# Minibinder variants against 7,8-dihydroneopterin aldolase

A tyrosine at the start of a target helix sits in the middle of this site, touched by both a strand and a helix of the binder. The target is 7,8-dihydroneopterin aldolase from Sphingobacterium, an enzyme of folate biosynthesis, and the binder is a 90-residue minibinder. All structures and effects on binding are computed with a model, not measured.

Target sequence: MGSITQEVALQKVRFFSPIGYYKEERILGNEFFVDVVVRFPFGNANTEDLSNTINYGELYNLVYEVMKKERRLLESAAEEILSKIQNRYPFVDEARVSVHKTTPPFGHDHVQARVSLCYHR

Starting binder sequence: MSVSEEYKEEARRRAQELVEELGEEYGLDLDVEVEFEGLTVKFIFEVEKDGDEIILIHKGKAPAEISEKYLQFIRQNILQLIEAFQKQRQ

This is the structural model for those sequences.
């Protein structure tokens, strides 16, 4: 039996955000879905200490604060989410952030924008 | 090593009771699925209303017994999911 790790994930978190390459997109906004996964070691005598676990409302707020900001590139949002997770939860061994833009409203359906970034320590 | 079938049934029952209670309290469609692999337990919570949803997954070591402290931990996870869901809808 290998070592046991804990995993906390939020999936299908929906945002309507001012993120897009073109200014009009940022003014109108686009729909995004965010998945976040964090993995961290199962601790010893401190496993029942809530200070050593991840508060899901706090994790959601980290994502929300990033996703509400106007920006051009989806990768920039994903990078900031990952950075905030690393800073707030230094005990995390692995984190993955996936941000998915749904079908563009302009009927210019060529590429669904999706970014997935991982952190390993 | 693995948890007993009796443990699994108790865990599922208690988790279901919590989501039913909190779903009624907050007027939300809450659901839970509990999966086991060896000594690892995975909770999959889902909240829905009016076509919106969020899924919360927590995977960790199953405690030796399903204590009131553990049930409070599970309840807190569900409450945090509800909080996040309500923020999403604002």

The binder's third strand pairs with a target strand through backbone hydrogen bonds to Glu7, Ala9 and Gln11. Its second helix runs from the target loop carrying Glu48 and Leu50, past the central Tyr56, to Tyr60 and Arg14. Each design is made from, and compared with, the baseline: the best binder so far, initially the starting sequence.

## 1. Isoleucine 54 to glycine

Changing binder isoleucine 54 to glycine is predicted to be deleterious. Ile54, on the third strand, only grazes target Gln11 and Val13, yet with glycine the complex cannot be modelled reliably. Glycine is flexible and a poor strand former, so it may loosen the strand that pairs with the target. The baseline keeps Ile54.

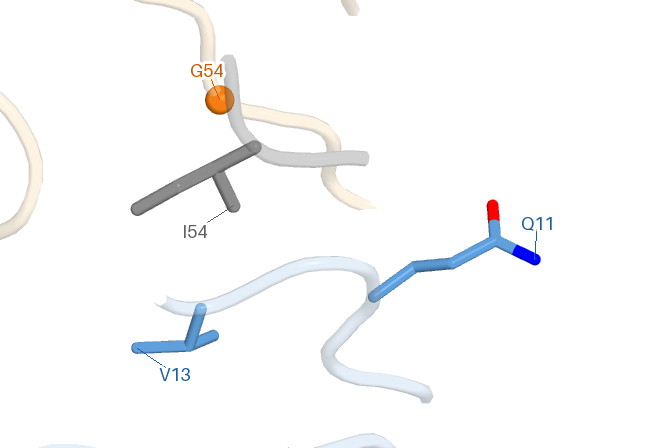
Binder isoleucine 54 to glycine, with the old side chain in gray, the new residue in orange, and target Gln11 and Val13 in blue. Dashes in these pictures mark polar contacts in a single prediction; the text counts only contacts that most of the models share.

## 2. Isoleucine 54 to lysine, lysine 59 to asparagine

With isoleucine 54 to lysine and lysine 59 to asparagine together, the modelled interaction gets much weaker. In the baseline, binder Lys59 lies against target Glu7 and pairs with its backbone, while Ile54 brushes target Gln11 and Val13. The variant has no dependable placement. A charge at 54 or the low strand preference of asparagine could be responsible, but the two cannot be separated. Both changes are dropped.

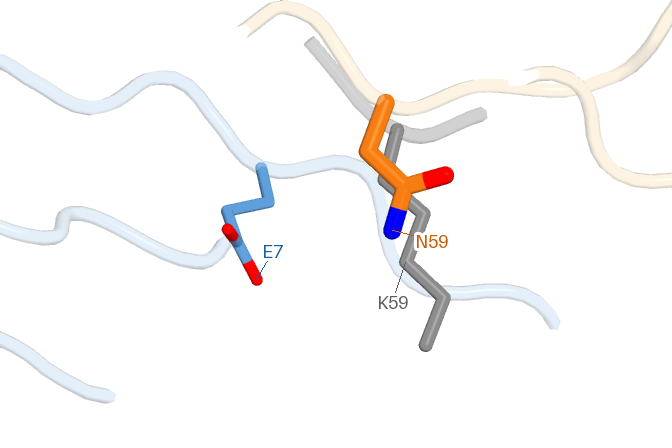
Binder lysine 59 to asparagine, beside target Glu7.

## 3. Isoleucine 55 to threonine

Isoleucine 55 to threonine is predicted to be neutral. Binder Ile55 forms a backbone hydrogen bond with target Gln11 and rests against Gln11 and Lys12. Threonine loses only the Lys12 contact. Like isoleucine, it branches at the beta carbon, a shape that suits strands and may preserve the pairing. Ile55 stays.

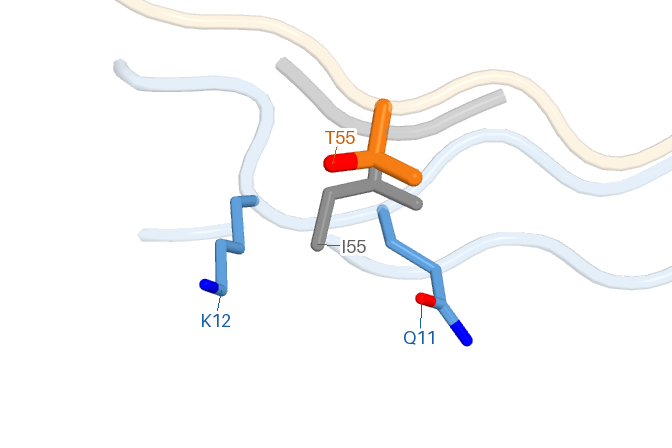
Binder isoleucine 55 to threonine, with target Gln11 and Lys12.

## 4. Isoleucine 55 to leucine, histidine 58 to arginine

Combining isoleucine 55 to leucine with histidine 58 to arginine is predicted to be strongly deleterious. Binder His58 normally touches target Tyr56 and hydrogen-bonds to it, and Ile55 meets target Gln11 and Lys12. The new complex is too uncertain to assign contacts. A long, charged arginine may fit poorly beside the tyrosine, though leucine could also disturb the strand. Neither change is kept.

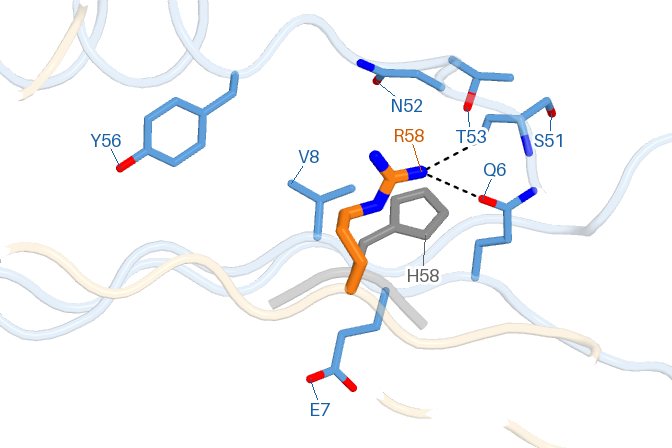
Binder histidine 58 to arginine, among target residues including Gln6, Val8, Thr53 and Tyr56.

## 5. Asparagine 77 to leucine

The modelled interaction gets much stronger on changing asparagine 77 to leucine. Binder Asn77, on the second helix, touches target Tyr56 and hydrogen-bonds to it; leucine gives up the bond and keeps the packing. A nonpolar side chain probably suits the aromatic ring better and costs less to remove from water, and leucine also favors helices.

Elsewhere, the backbone of binder Ile57 gains a hydrogen bond to Tyr56, while binder His58 stops packing against that ring. Target Glu48 gains a hydrogen bond from binder Ser67 and packing from binder Tyr70. This design becomes the baseline.

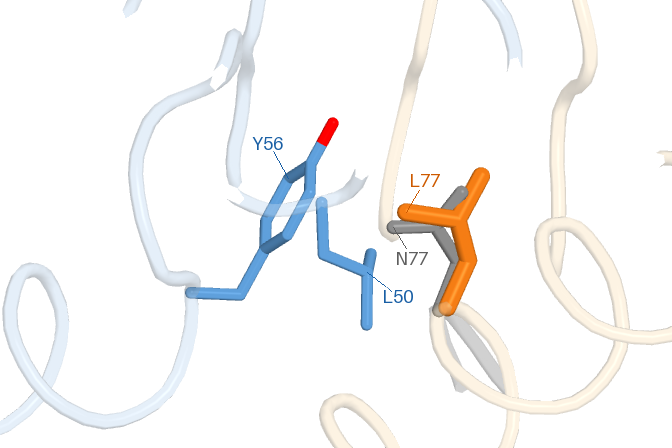
Binder asparagine 77 to leucine, near target Leu50 and Tyr56.

## 6. Leucine 56 to histidine

Changing binder leucine 56 to histidine leaves the modelled interaction about the same. From the third strand, leucine reaches target Leu10 and Tyr56, whereas histidine reaches only the tyrosine. Target Tyr56 trades its backbone hydrogen bond partner from binder Ile57 to Ile55, and its packing from binder Leu77 and Gln80 to Leu81. Binder His58 also bonds to target Thr53. These shifts may offset one another, and Leu56 remains.

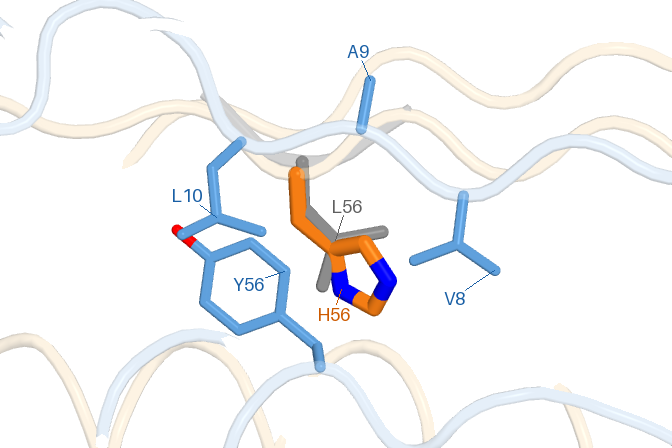
Binder leucine 56 to histidine, with target Val8, Ala9, Leu10 and Tyr56.

## 7. Isoleucine 55 to histidine, tyrosine 70 to methionine

Isoleucine 55 to histidine plus tyrosine 70 to methionine makes the modelled interaction weaker. Binder His55 keeps the contacts with target Gln11 and Lys12, but Met70 only skims target Thr47 and Glu48, where Tyr70 packs against Glu48. Binder Lys61 leaves target Phe42 for Asn46 and the Thr47 backbone, and binder Pro63 meets Thr47. Looser cover of Glu48 is a plausible cause, although a cost from His55 cannot be excluded. The baseline stands.

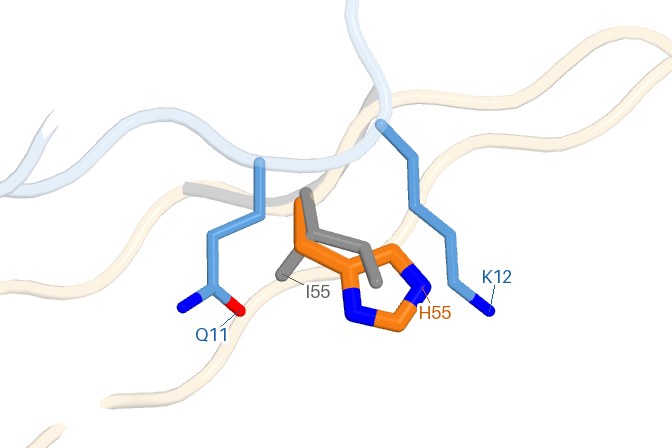
Binder isoleucine 55 to histidine, next to target Gln11 and Lys12.

## 8. Leucine 56 to tryptophan

Binder leucine 56 to tryptophan is predicted to be highly deleterious. Tryptophan retains target Leu10 and Tyr56 and adds Val8. Along the binder helix, however, Gln80 and Lys87 stop packing against target Tyr56 and Tyr60, respectively, and Gln88 loses its hydrogen bond to the target Arg14 backbone. The bulky indole may wedge the helix away, so that a local gain costs more elsewhere. Leu56 is retained.

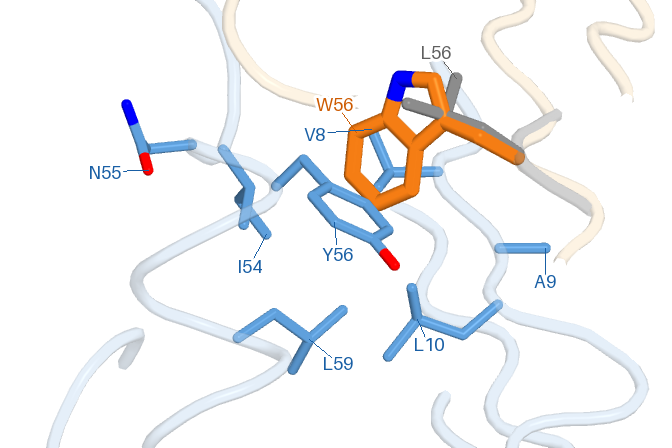
Binder leucine 56 to tryptophan, among target residues including Val8, Leu10, Tyr56 and Leu59.

## 9. Isoleucine 55 to threonine, with Leu77 present

On the baseline carrying Leu77, isoleucine 55 to threonine is predicted to be deleterious. As in design 3, threonine holds on to target Gln11 and loses Lys12. The same local loss is neutral there, so the contacts do not explain the difference; the effect of a change can depend on its background. The baseline keeps Ile55.

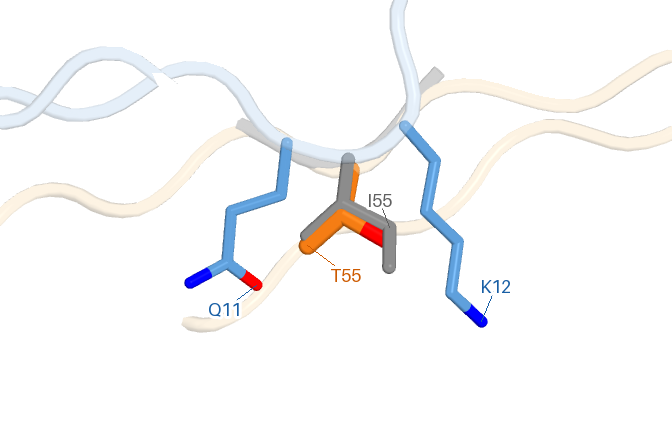
Binder isoleucine 55 to threonine, alongside target Gln11 and Lys12.

## 10. Lysine 69 to arginine

The prediction for lysine 69 to arginine is neutral. Either residue, early in the binder's second helix, lies against target Glu48. Both are long and positively charged, so they probably serve equally well beside this acidic loop. The change is not adopted in this design.

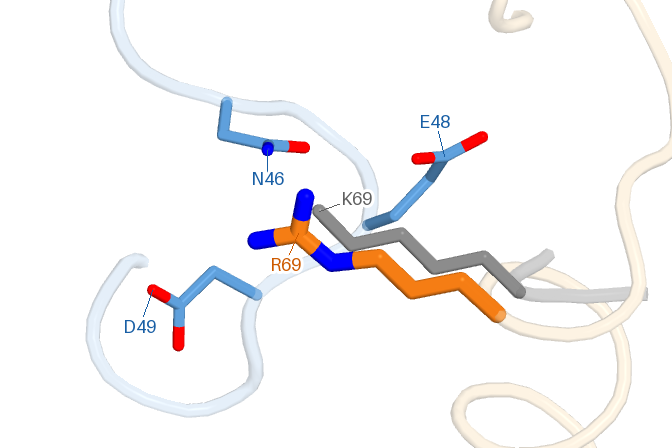
Binder lysine 69 to arginine, with target Asn46, Glu48 and Asp49.

## 11. Isoleucine 54 to leucine

Isoleucine 54 to leucine is predicted to be beneficial. In the current baseline, binder Ile54 already packs against target Val13, and leucine does the same, so the contacts offer no explanation. Moving the branch one carbon outward may give a closer nonpolar fit. Leu54 joins Leu77 in the baseline.

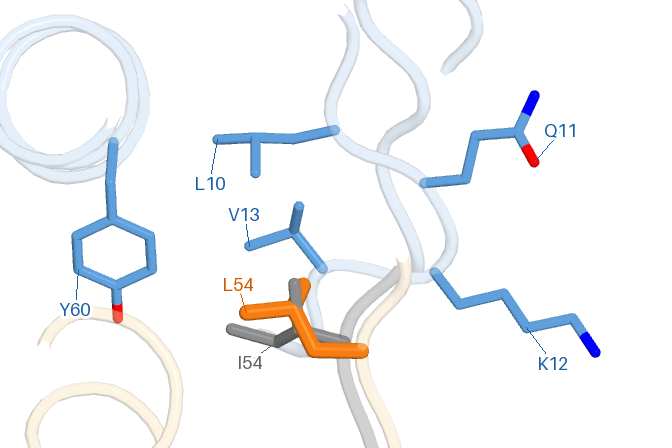
Binder isoleucine 54 to leucine, near target Leu10, Gln11, Lys12, Val13 and Tyr60.

## 12. Phenylalanine 73 to glutamine

With phenylalanine 73 to glutamine, the modelled interaction gets weaker. From the binder helix, Phe73 spans target Glu48, Asp49 and Leu50, while glutamine reaches only Leu50. Binder Ser67 and Lys69 also lose Glu48, although His58 gains a hydrogen bond to target Tyr56. The broad ring seems to support the loop in a way a flexible amide cannot. Phe73 stays.

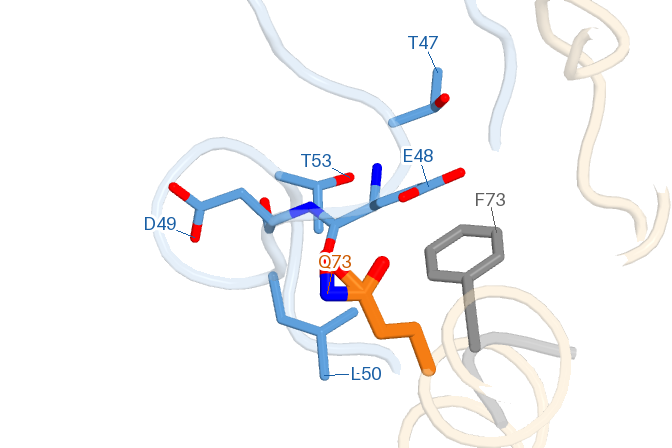
Binder phenylalanine 73 to glutamine, with target Thr47, Glu48, Asp49, Leu50 and Thr53.

## 13. Lysine 69 to arginine, alanine 84 to isoleucine

Together, lysine 69 to arginine and alanine 84 to isoleucine are predicted to be beneficial. Binder Arg69 rests on target Glu48 as lysine does. Further along the helix, Ala84 touches only target Tyr60, whereas Ile84 also reaches Leu10, Tyr56 and Gly57. Binder His58 gains packing with target Thr53 and a hydrogen bond to Tyr56.

Because Arg69 alone is neutral in design 10, albeit on an earlier baseline, the gain probably comes from isoleucine filling a nonpolar hollow. Both changes enter the baseline.

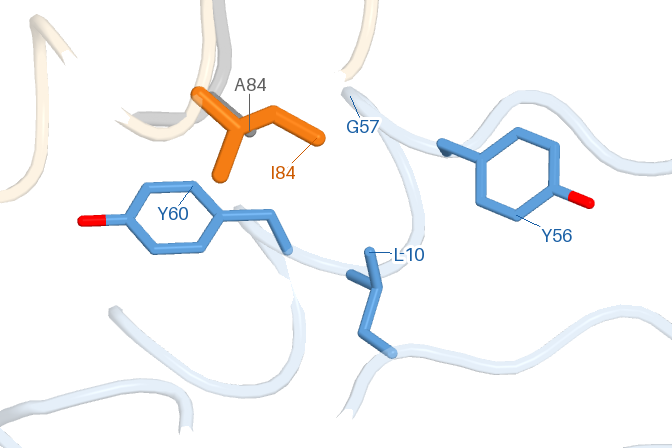
Binder alanine 84 to isoleucine, with target Leu10, Tyr56, Gly57 and Tyr60.

## 14. Glutamine 76 to alanine

Glutamine 76 to alanine makes little difference to the modelled interaction. This position on the binder helix touches target Leu50 with either side chain, suggesting that the amide adds little and the contact lies close to the backbone. Gln76 remains.

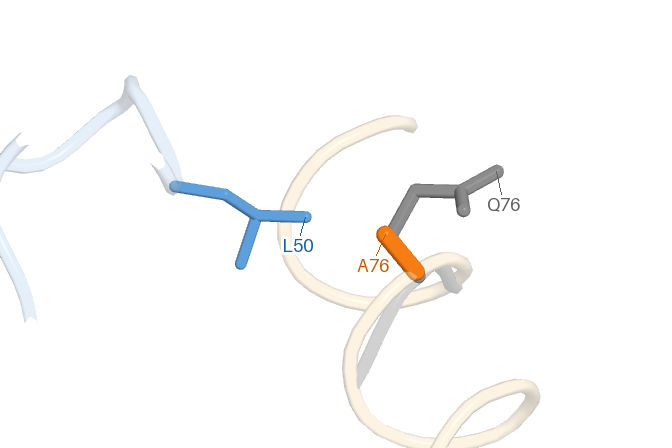
Binder glutamine 76 to alanine, beside target Leu50.

## 15. Tyrosine 70 to lysine

On changing tyrosine 70 to lysine, the modelled interaction gets far weaker. Binder Tyr70 lies against target Glu48, and the lysine variant has no trustworthy bound arrangement. A positive charge might seem a good partner for glutamate, but the ring's packing is probably more useful, either at the loop or within the binder. Design 7, with methionine here, is consistent with that reading. Tyr70 is kept.

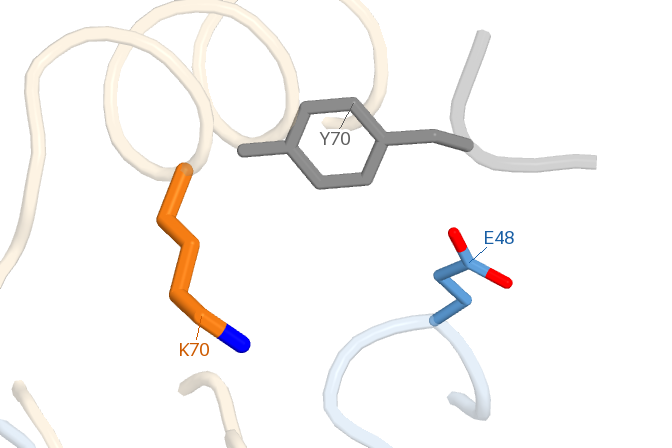
Binder tyrosine 70 to lysine near target Glu48, with the variant superimposed on the earlier design's pose.

## 16. Lysine 87 to arginine

Lysine 87 to arginine is predicted to be neutral. Near the end of the binder helix, both side chains lie against target Tyr60, and arginine adds a hydrogen bond to target Asn61. Such a bond may gain little if water can satisfy the same groups. The baseline retains Lys87.

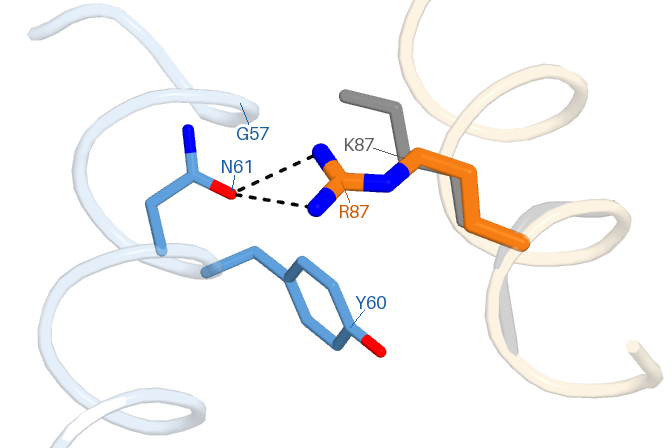
Binder lysine 87 to arginine, with target Gly57, Tyr60 and Asn61.

## 17. Threonine 40 to isoleucine

The modelled interaction is essentially unchanged by threonine 40 to isoleucine. On the binder's second strand, Thr40 makes glancing contact with target Ile4, and isoleucine packs against it more fully. The pairing is chemically suitable but perhaps too peripheral to matter. Thr40 stays.

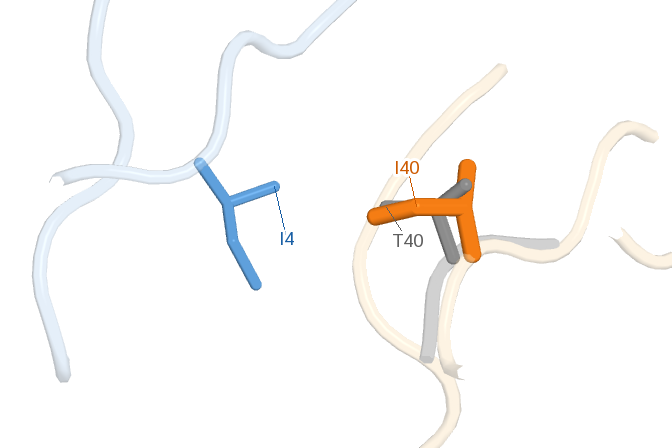
Binder threonine 40 to isoleucine, next to target Ile4.

## The final binder and what the predictions favor

Design 13 is the best overall, with a confidently predicted interface and a modelled interaction much stronger than that of the start. It carries isoleucine 54 to leucine, lysine 69 to arginine, asparagine 77 to leucine and alanine 84 to isoleucine.

Final binder sequence: MSVSEEYKEEARRRAQELVEELGEEYGLDLDVEVEFEGLTVKFIFEVEKDGDELILIHKGKAPAEISERYLQFIRQLILQLIEIFQKQRQ

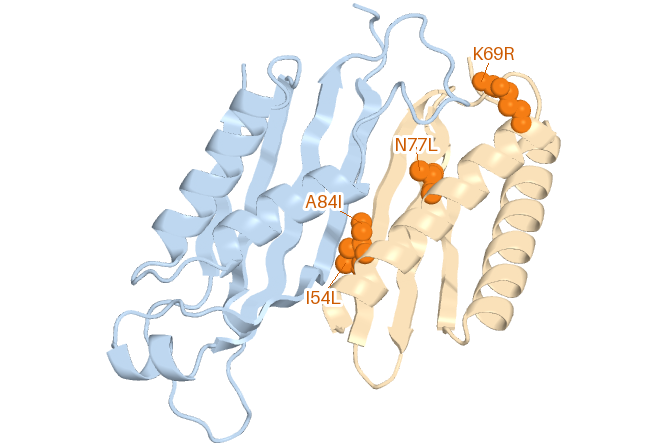
The whole final complex, with the target in pale blue, the binder in pale orange, and side chains that differ from the start as orange spheres.

The predictions favor a binder that pairs a strand with target Glu7, Ala9 and Gln11 and sets aliphatic helix residues around target Tyr56. Binder Leu77 has the clearest support, and Ile84 probably extends that surface toward target Leu10 and Tyr60. On the binder strand, they favor leucine at 54 against target Val13, isoleucine at 55, and a medium-sized residue at 56, where histidine is tolerated and tryptophan is not. Glycine at 54 is best avoided. Binder His58 and Lys59 seem worth keeping, though each is changed only as part of a pair.

At the target loop from Glu48 to Leu50, the predictions favor aromatic rings at binder positions 70 and 73 over flexible polar or charged side chains. Binder positions 40, 69, 76 and 87 tolerate the alternatives tried, and an extra contact at these margins brings little predicted gain compared with well-sized nonpolar packing around the central tyrosine.